# Fitting a nanobody to a Streptomyces HEPN domain protein

The surface this nanobody covers is mostly helical, a patch of leucine, methionine and tryptophan side chains bordered by charged residues. It belongs to a SAV-6107-like HEPN domain-containing protein from Streptomyces.

Target sequence: MPEASPTSTDMGRDVDLALALAQGRPTGPAADEVRKRLRSHIWLLVDPAEEYAKDLADSRARDIATATVDHARGLLRDQGGDPAAMLRLLGKAVYHLMRYASQVQRHGQQQ

Starting nanobody: QVQLQESGGGVVGPGGSLRLACAFSGRTVGANTMAWFRQTPGEERDFVAAISRRRNKTSYGDFVEGRFTITRDNAKNTVNLQMNFLKPEDTADYYCAALVTGGSVSVSFYWGQGTQVTVSS

A model of the two together, with the target as the first chain:
Amino acid sequence: MPEASPTSTDMGRDVDLALALAQGRPTGPAADEVRKRLRSHIWLLVDPAEEYAKDLADSRARDIATATVDHARGLLRDQGGDPAAMLRLLGKAVYHLMRYASQVQRHGQQQ
Amino acid sequence: QVQLQESGGGVVGPGGSLRLACAFSGRTVGANTMAWFRQTPGEERDFVAAISRRRNKTSYGDFVEGRFTITRDNAKNTVNLQMNFLKPEDTADYYCAALVTGGSVSVSFYWGQGTQVTVSS
């Protein structure tokens, strides 16, 4: 629930939780909620991550980052598959997109 | 400190319209990816819409079906959600969020306190 001060969600904790659930309990309400939150994180991250990927000077690094962003977008459309595998894929996508998105903020940040 | 405040919620009949606003303080809306989520009691928040920090690229959740539009107003430092053709299933608390990076791998988004939208017959 909202509080008097701003609230925040740490995407890294959800990545860790996804990997733990994939190993122990990949189905049920807790896993469903984590998959949903990870998809929401991807929705927030894909555009800044793509911005980072497109600005990479090295063509191999750019191709890898671009493929990572494209795969993450595909996960937003993917409804099926093994529940544990999906937790791992969503978690890995968020992990990589977080790293890409954080680097855009550093390069574009001004005082 | 980052602060987000939603406004514009209310009660409307089916097919009606509402315009939500999110005032952002501590940072400029143009420097951040901004989003709207919604939540019904007992459920996790659903993604509604996002607008990128650059070139105003927008994304929408599937349930939106072209009925909502997210925009940014840099002069007022707000992000707005125009909601048309509202349905009873759109009834929820609507939350504004801002994507904020901190540290090398720490990425978070901050939430406002929410504004209630109720679509009733």

Numbering runs sequentially along each chain, not by an antibody scheme. All structures and outcomes here are computed, not measured. Each mutant is built on, and compared with, the current lead, the best design so far.

## 1. S108→D

Would swapping the starting design for S108→D improve our hit? No, the prediction is a large setback. In the binder's CDR3, S108 only grazes target S8, and the mutant cannot be placed reliably. A new negative charge near target D10 may be the trouble.

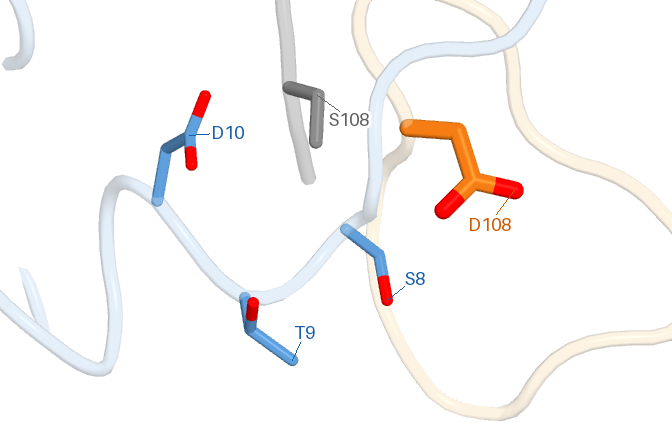
S108→D, with the old side chain gray, the new one orange, and target S8, T9 and D10 blue. In every panel, a dashed line is a polar contact in that particular model; only those that persist from model to model count as bonds in the text.

## 2. N32→S and T33→R

How do N32→S and T33→R alter the interaction? They greatly diminish it in the model. In CDR1, N32 has no lasting contact, while T33 skims target L44 and P48. Arginine may be too bulky and charged for that nonpolar spot, but either mutation could be why no dependable complex emerges.

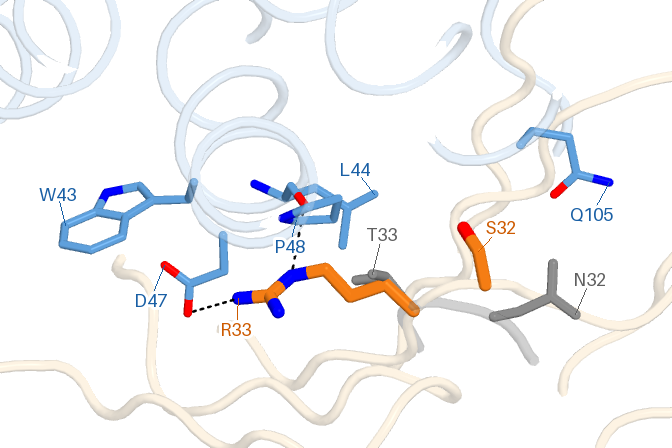
N32→S and T33→R with target W43, L44, D47, P48 and Q105.

## 3. S52→K and R54→N

Would a mutant with S52→K and R54→N be preferred? No, the current lead is predicted to bind far better. In CDR2, S52 brushes target D47 and R54 forms a salt bridge with target E51. The mutant's placement is uncertain, perhaps because asparagine lacks the charge for that bridge or because lysine crowds the site.

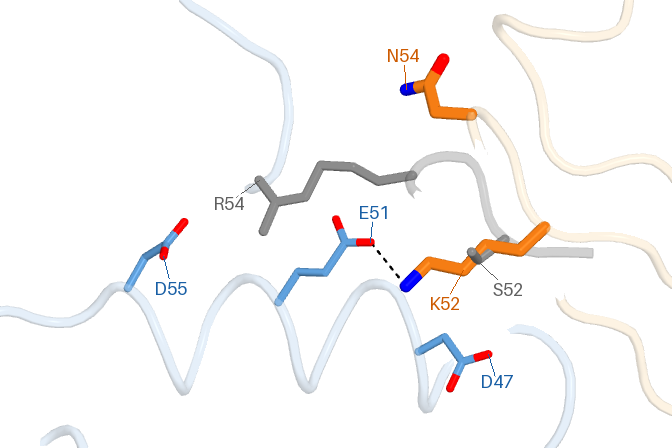
S52→K and R54→N with target D47, E51 and D55.

## 4. A31→Q and Y110→M

In which direction do A31→Q and Y110→M push predicted binding? Downward. Binder A31 makes no regular contact, and Y110 in CDR3 only just reaches target P6. Such sparse contacts do not explain why the mutant lacks a convincing fit.

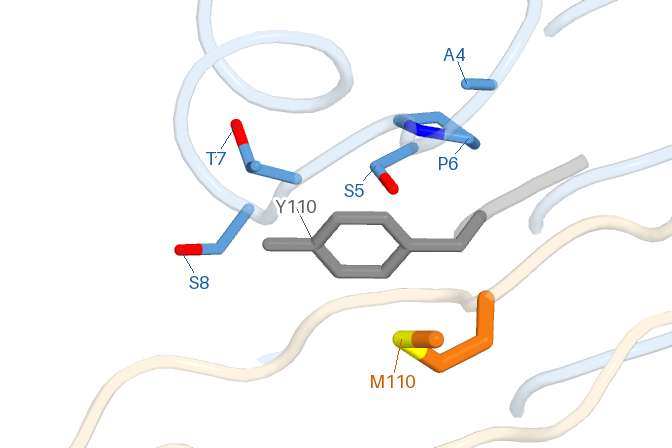
Y110→M with target A4, S5, P6, T7 and S8.

## 5. Y110→Q

Would trading the current lead for Y110→Q be an improvement? No, it is a large computed setback. Replacing this binder tyrosine alone leaves the binding arrangement unresolved. Since its contact with target P6 is faint, the ring may instead help shape CDR3.

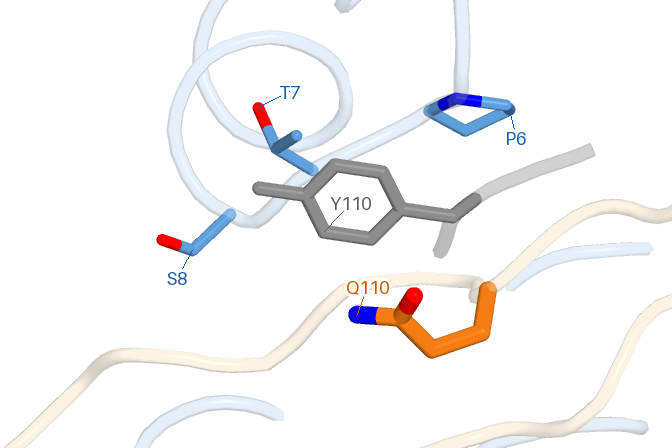
Y110→Q beside target P6, T7 and S8.

## 6. R53→H

What does R53→H do to the interaction? It leaves the predicted strength about the same, so the current lead stays. Binder R53 forms a salt bridge with target E51, whereas histidine finds no steady partner. The nanobody shifts, and its Y95 leaves target P2. The bridge seems dispensable, perhaps because binder R54 also pairs with E51.

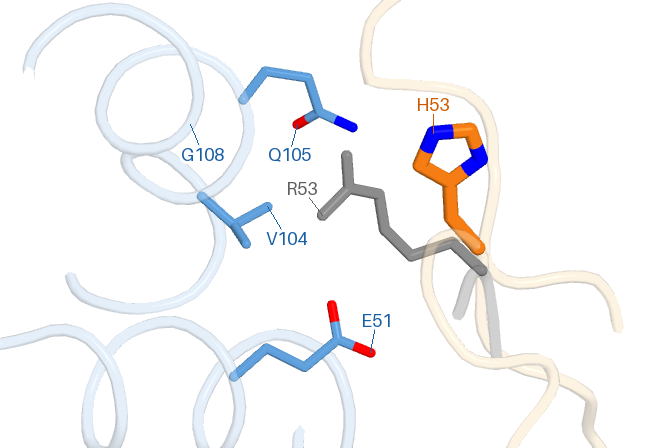
R53→H with target E51, V104, Q105 and G108.

## 7. T33→I and T101→S

Would T33→I with T101→S be the better choice for engaging the target? No, the model strongly favors the current lead. Binder T33 lightly meets target L44 and P48, as binder T101 does target A101 and S102. The mutant yields no trustworthy structure, and the effects of enlarging one residue and trimming the other cannot be separated.

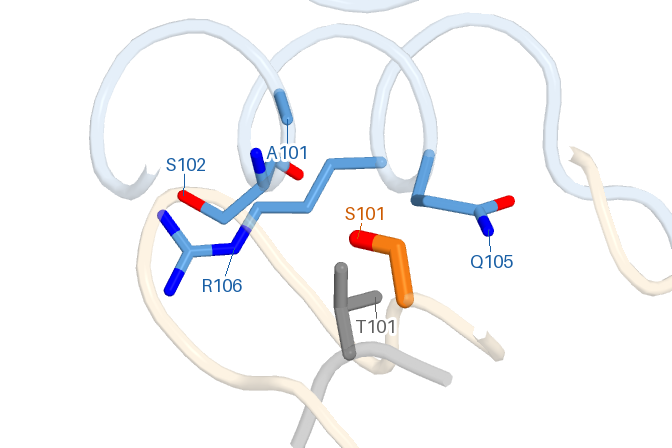
T101→S, laid onto the earlier design's pose, with target A101, S102, Q105 and R106.

## 8. S52→I

Which way does S52→I move binding? Sharply downward, by prediction. Binder S52 sits at the edge of target D47, and with isoleucine the nanobody has no clear placement. A branched, nonpolar side chain probably fits poorly beside that carboxylate.

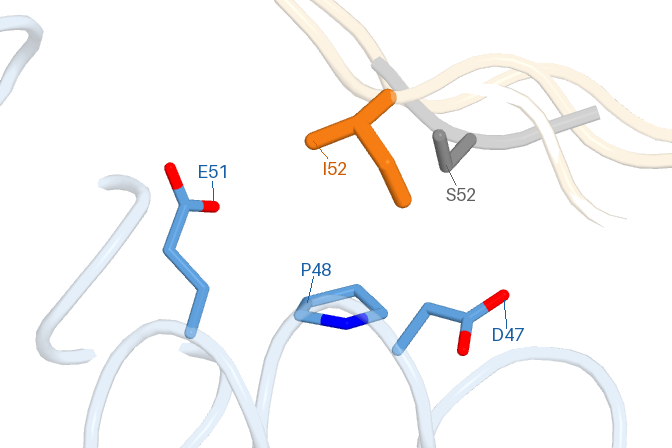
S52→I near target D47, P48 and E51.

## 9. F109→W

Would adopting F109→W improve our hit? No, a major setback is expected. In CDR3, F109 rests against target M11 and L44. Tryptophan is also hydrophobic, yet the mutant cannot be positioned with confidence, which suggests that its double ring is too large here.

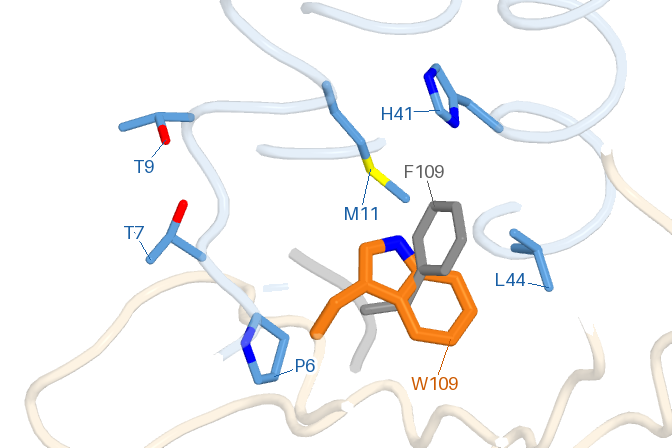
F109→W among target P6, T7, T9, M11, H41 and L44.

## 10. R27→G and S108→G

How do R27→G and S108→G change the interaction? The modelled interaction is much diminished. Binder R27 and S108 make only glancing contact with target Q109 and S8, respectively. Two glycines may loosen the loops, which would fit the mutant's ill-defined position, though neither is tested alone.

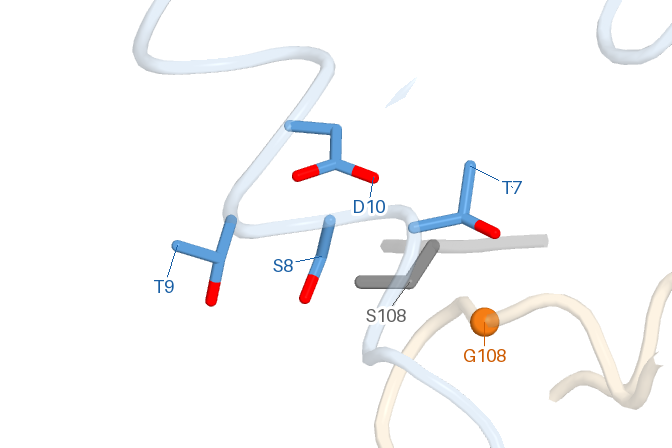
S108→G with target T7, S8, T9 and D10.

## 11. R53→T

Would R53→T be preferred over the current lead? No, neither is predicted to bind appreciably better. Threonine gives up the salt bridge to target E51, while binder E44 and Y95 lose contact with target R37 and P2, respectively. As with histidine, the arginine appears replaceable. The starting design remains the current lead.

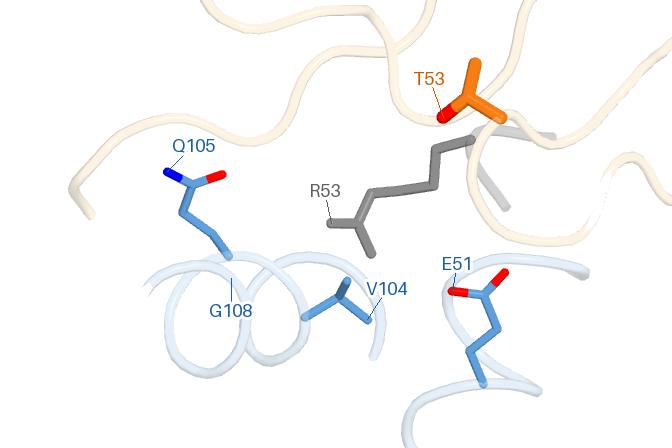
R53→T with target E51, V104, Q105 and G108.

## 12. F109→Q

In which direction does F109→Q push predicted binding? Upward, and this mutant becomes the current lead. Glutamine keeps phenylalanine's contacts with target M11 and L44 and adds a hydrogen bond to target H41. Binder V107 also gains contact with target A101, though binder Y95 leaves target P2. A slimmer side chain with a polar tip seems to suit this partly polar site.

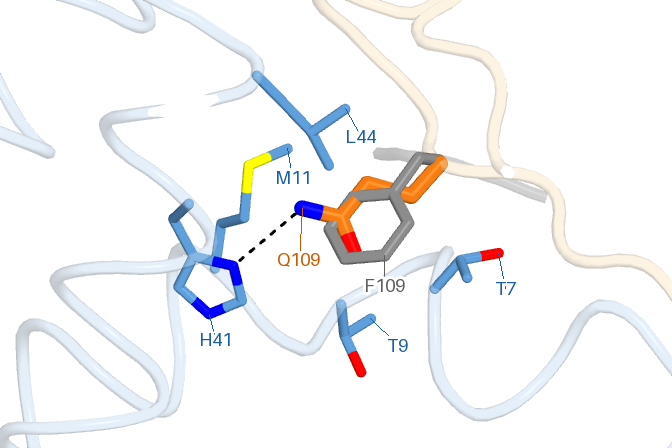
F109→Q among target T7, T9, M11, H41 and L44.

## 13. S59→G

Would switching to S59→G improve on the current lead? No, the computed result is a large setback. In CDR2, S59 lies against target W43, which glycine hardly reaches. Binder K57 also loses its salt bridge to target D47. Even this small side chain may help seat the loop against the tryptophan.

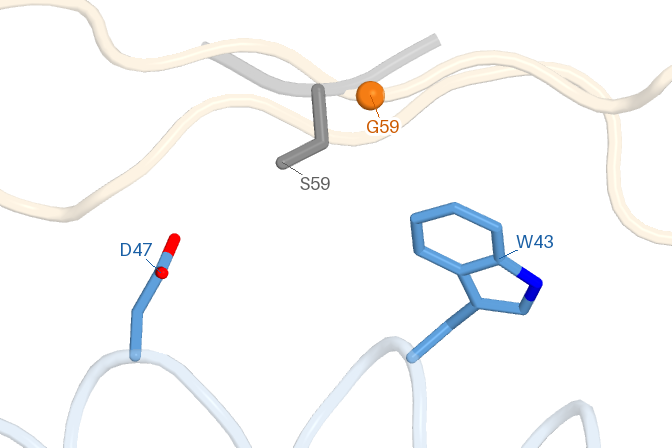
S59→G beside target W43 and D47.

## 14. L99→R

How does L99→R affect the interaction? It is predicted to weaken it severely. In CDR3, L99 nestles against target L44 and L45, but with arginine no credible complex appears. Burying a long, charged side chain among leucines is the likely cost.

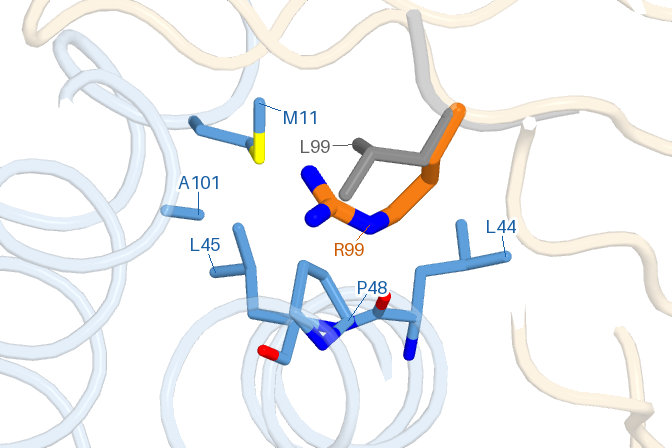
L99→R, laid onto the earlier design's pose, with target M11, L44, L45, P48 and A101.

## 15. A35→P

Would A35→P be preferred for engaging the target? No, the current lead is expected to bind far better. Proline meets target L44 more fully than alanine does, and the nanobody shifts. Binder T101 gains contact with target S102, and binder V107 gains backbone hydrogen bonds to target S8 while leaving target A101. Binder K57 loses its bridge to target D47. Proline's backbone constraints may outweigh the added contacts.

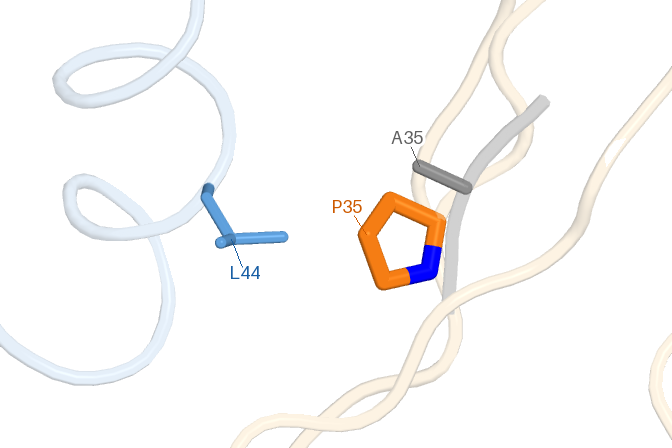
A35→P next to target L44.

## 16. K57→Y

Where does K57→Y send binding? Steeply downward in the model. Binder K57 forms salt bridges with target D47 and E50, despite the like charge of target R73 nearby. Tyrosine touches both acids and hydrogen-bonds to target K54, but cannot offset their charge, probably a key loss. The nanobody also moves, parting its E44 from target R37 and its S52 from target D47.

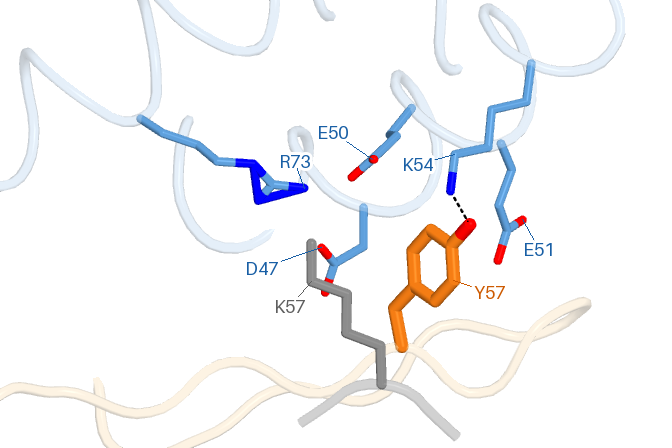
K57→Y with target D47, E50, E51, K54 and R73.

## 17. Y110→F

Would replacing the current lead with Y110→F improve our hit? No, it is a large predicted setback. Binder Y110 now grazes target T7, whereas phenylalanine leans on target P6. These contacts do not explain the drop, although the missing hydroxyl is common to every replacement tried here.

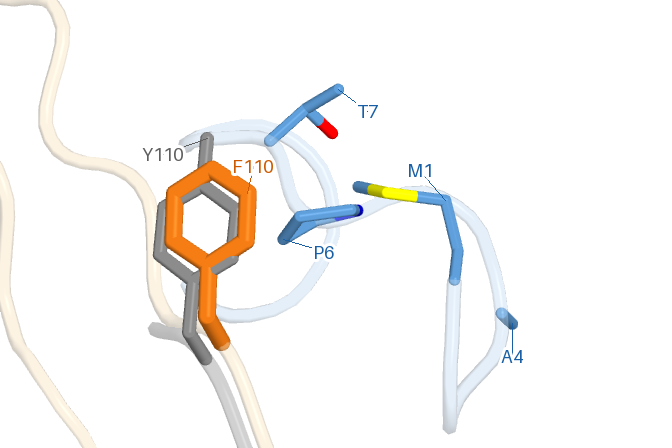
Y110→F with target M1, A4, P6 and T7.

## 18. S106→G

How does S106→G alter the interaction? The modelled interaction is enhanced, and the mutation joins F109→Q in the current lead. Serine and glycine both merely brush target S102, so the contacts offer no explanation. Glycine might let CDR3 adopt a less strained shape.

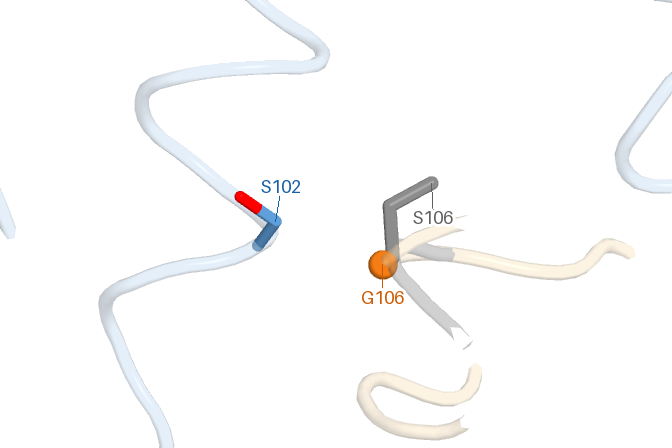
S106→G next to target S102.

## 19. L99→V and V107→F

Would L99→V with V107→F be preferred over the current lead? Yes, it is predicted to bind better, and both mutations are kept. Binder V99 retains target L44 but releases L45. Binder F107 picks up that leucine while keeping valine's contacts with target M11, M98, A101 and S102, though the backbone hydrogen bond to target S8 goes. The ring may fill space freed at position 99, but neither mutation can be credited alone.

Elsewhere, binder N32 gains contact with target P48 and a hydrogen bond to target E51, and binder R53 reaches target H107. Binder R54 loses its bridge to target E51, and binder Q109 lets go of target M11 and H41.

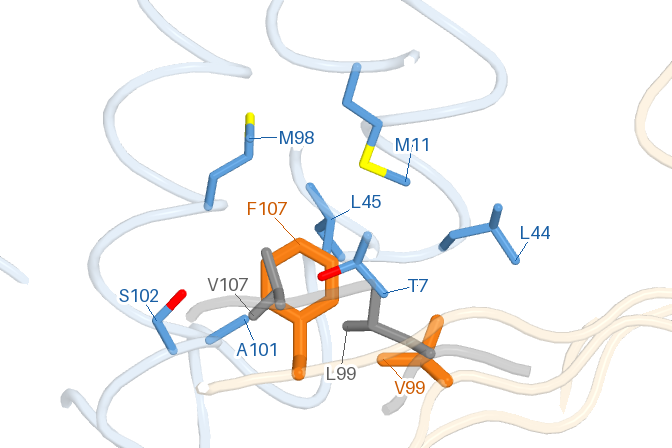
L99→V and V107→F with target T7, M11, L44, L45, M98, A101 and S102.

## What does this target want from a binder?

The best design overall carries L99→V, S106→G, V107→F and F109→Q, all in CDR3. It is predicted to bind far better than the start, with a confidently modelled interface.

Final nanobody: QVQLQESGGGVVGPGGSLRLACAFSGRTVGANTMAWFRQTPGEERDFVAAISRRRNKTSYGDFVEGRFTITRDNAKNTVNLQMNFLKPEDTADYYCAAVVTGGSVGFSQYWGQGTQVTVSS

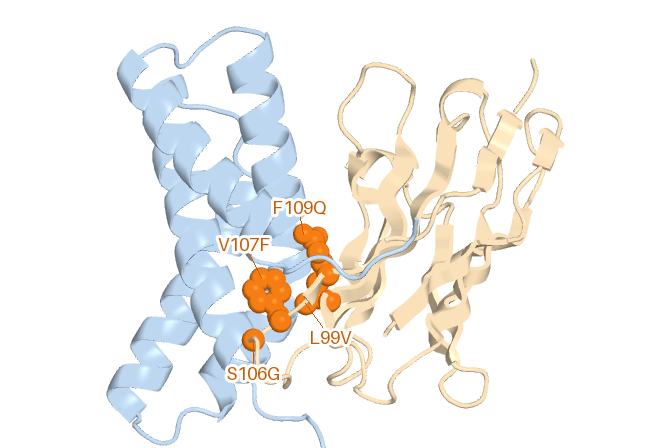
The whole final complex, with the target pale blue, the binder pale orange and side chains that differ from the start as orange spheres.

The predictions favor hydrophobic cover for the target's nonpolar patch. Binder F107 spans target M11, L45, M98 and A101, while binder V99 and framework residues F37 and W111 gather around target L44. Binder F47 and S59 hold target W43. At binder position 109, glutamine is favored over either aromatic residue tried, although its hydrogen bond does not persist and it ends up against target T7.

Around the rim, the predictions favor complementary charges. Binder K57 pairs with target E50 and binder R54 with target D55, while framework E44 and D46 pair with target R37 and K36. Binder R53 is more forgiving, accepting histidine or threonine.

Light contact does not make a binder position free to change: the predictions favor keeping S52, S108 and Y110, and prefer glycine at 106. They disfavor arginine at 99, tryptophan at 109, proline at 35, glycine at 59 and trading the charge at 57 for tyrosine.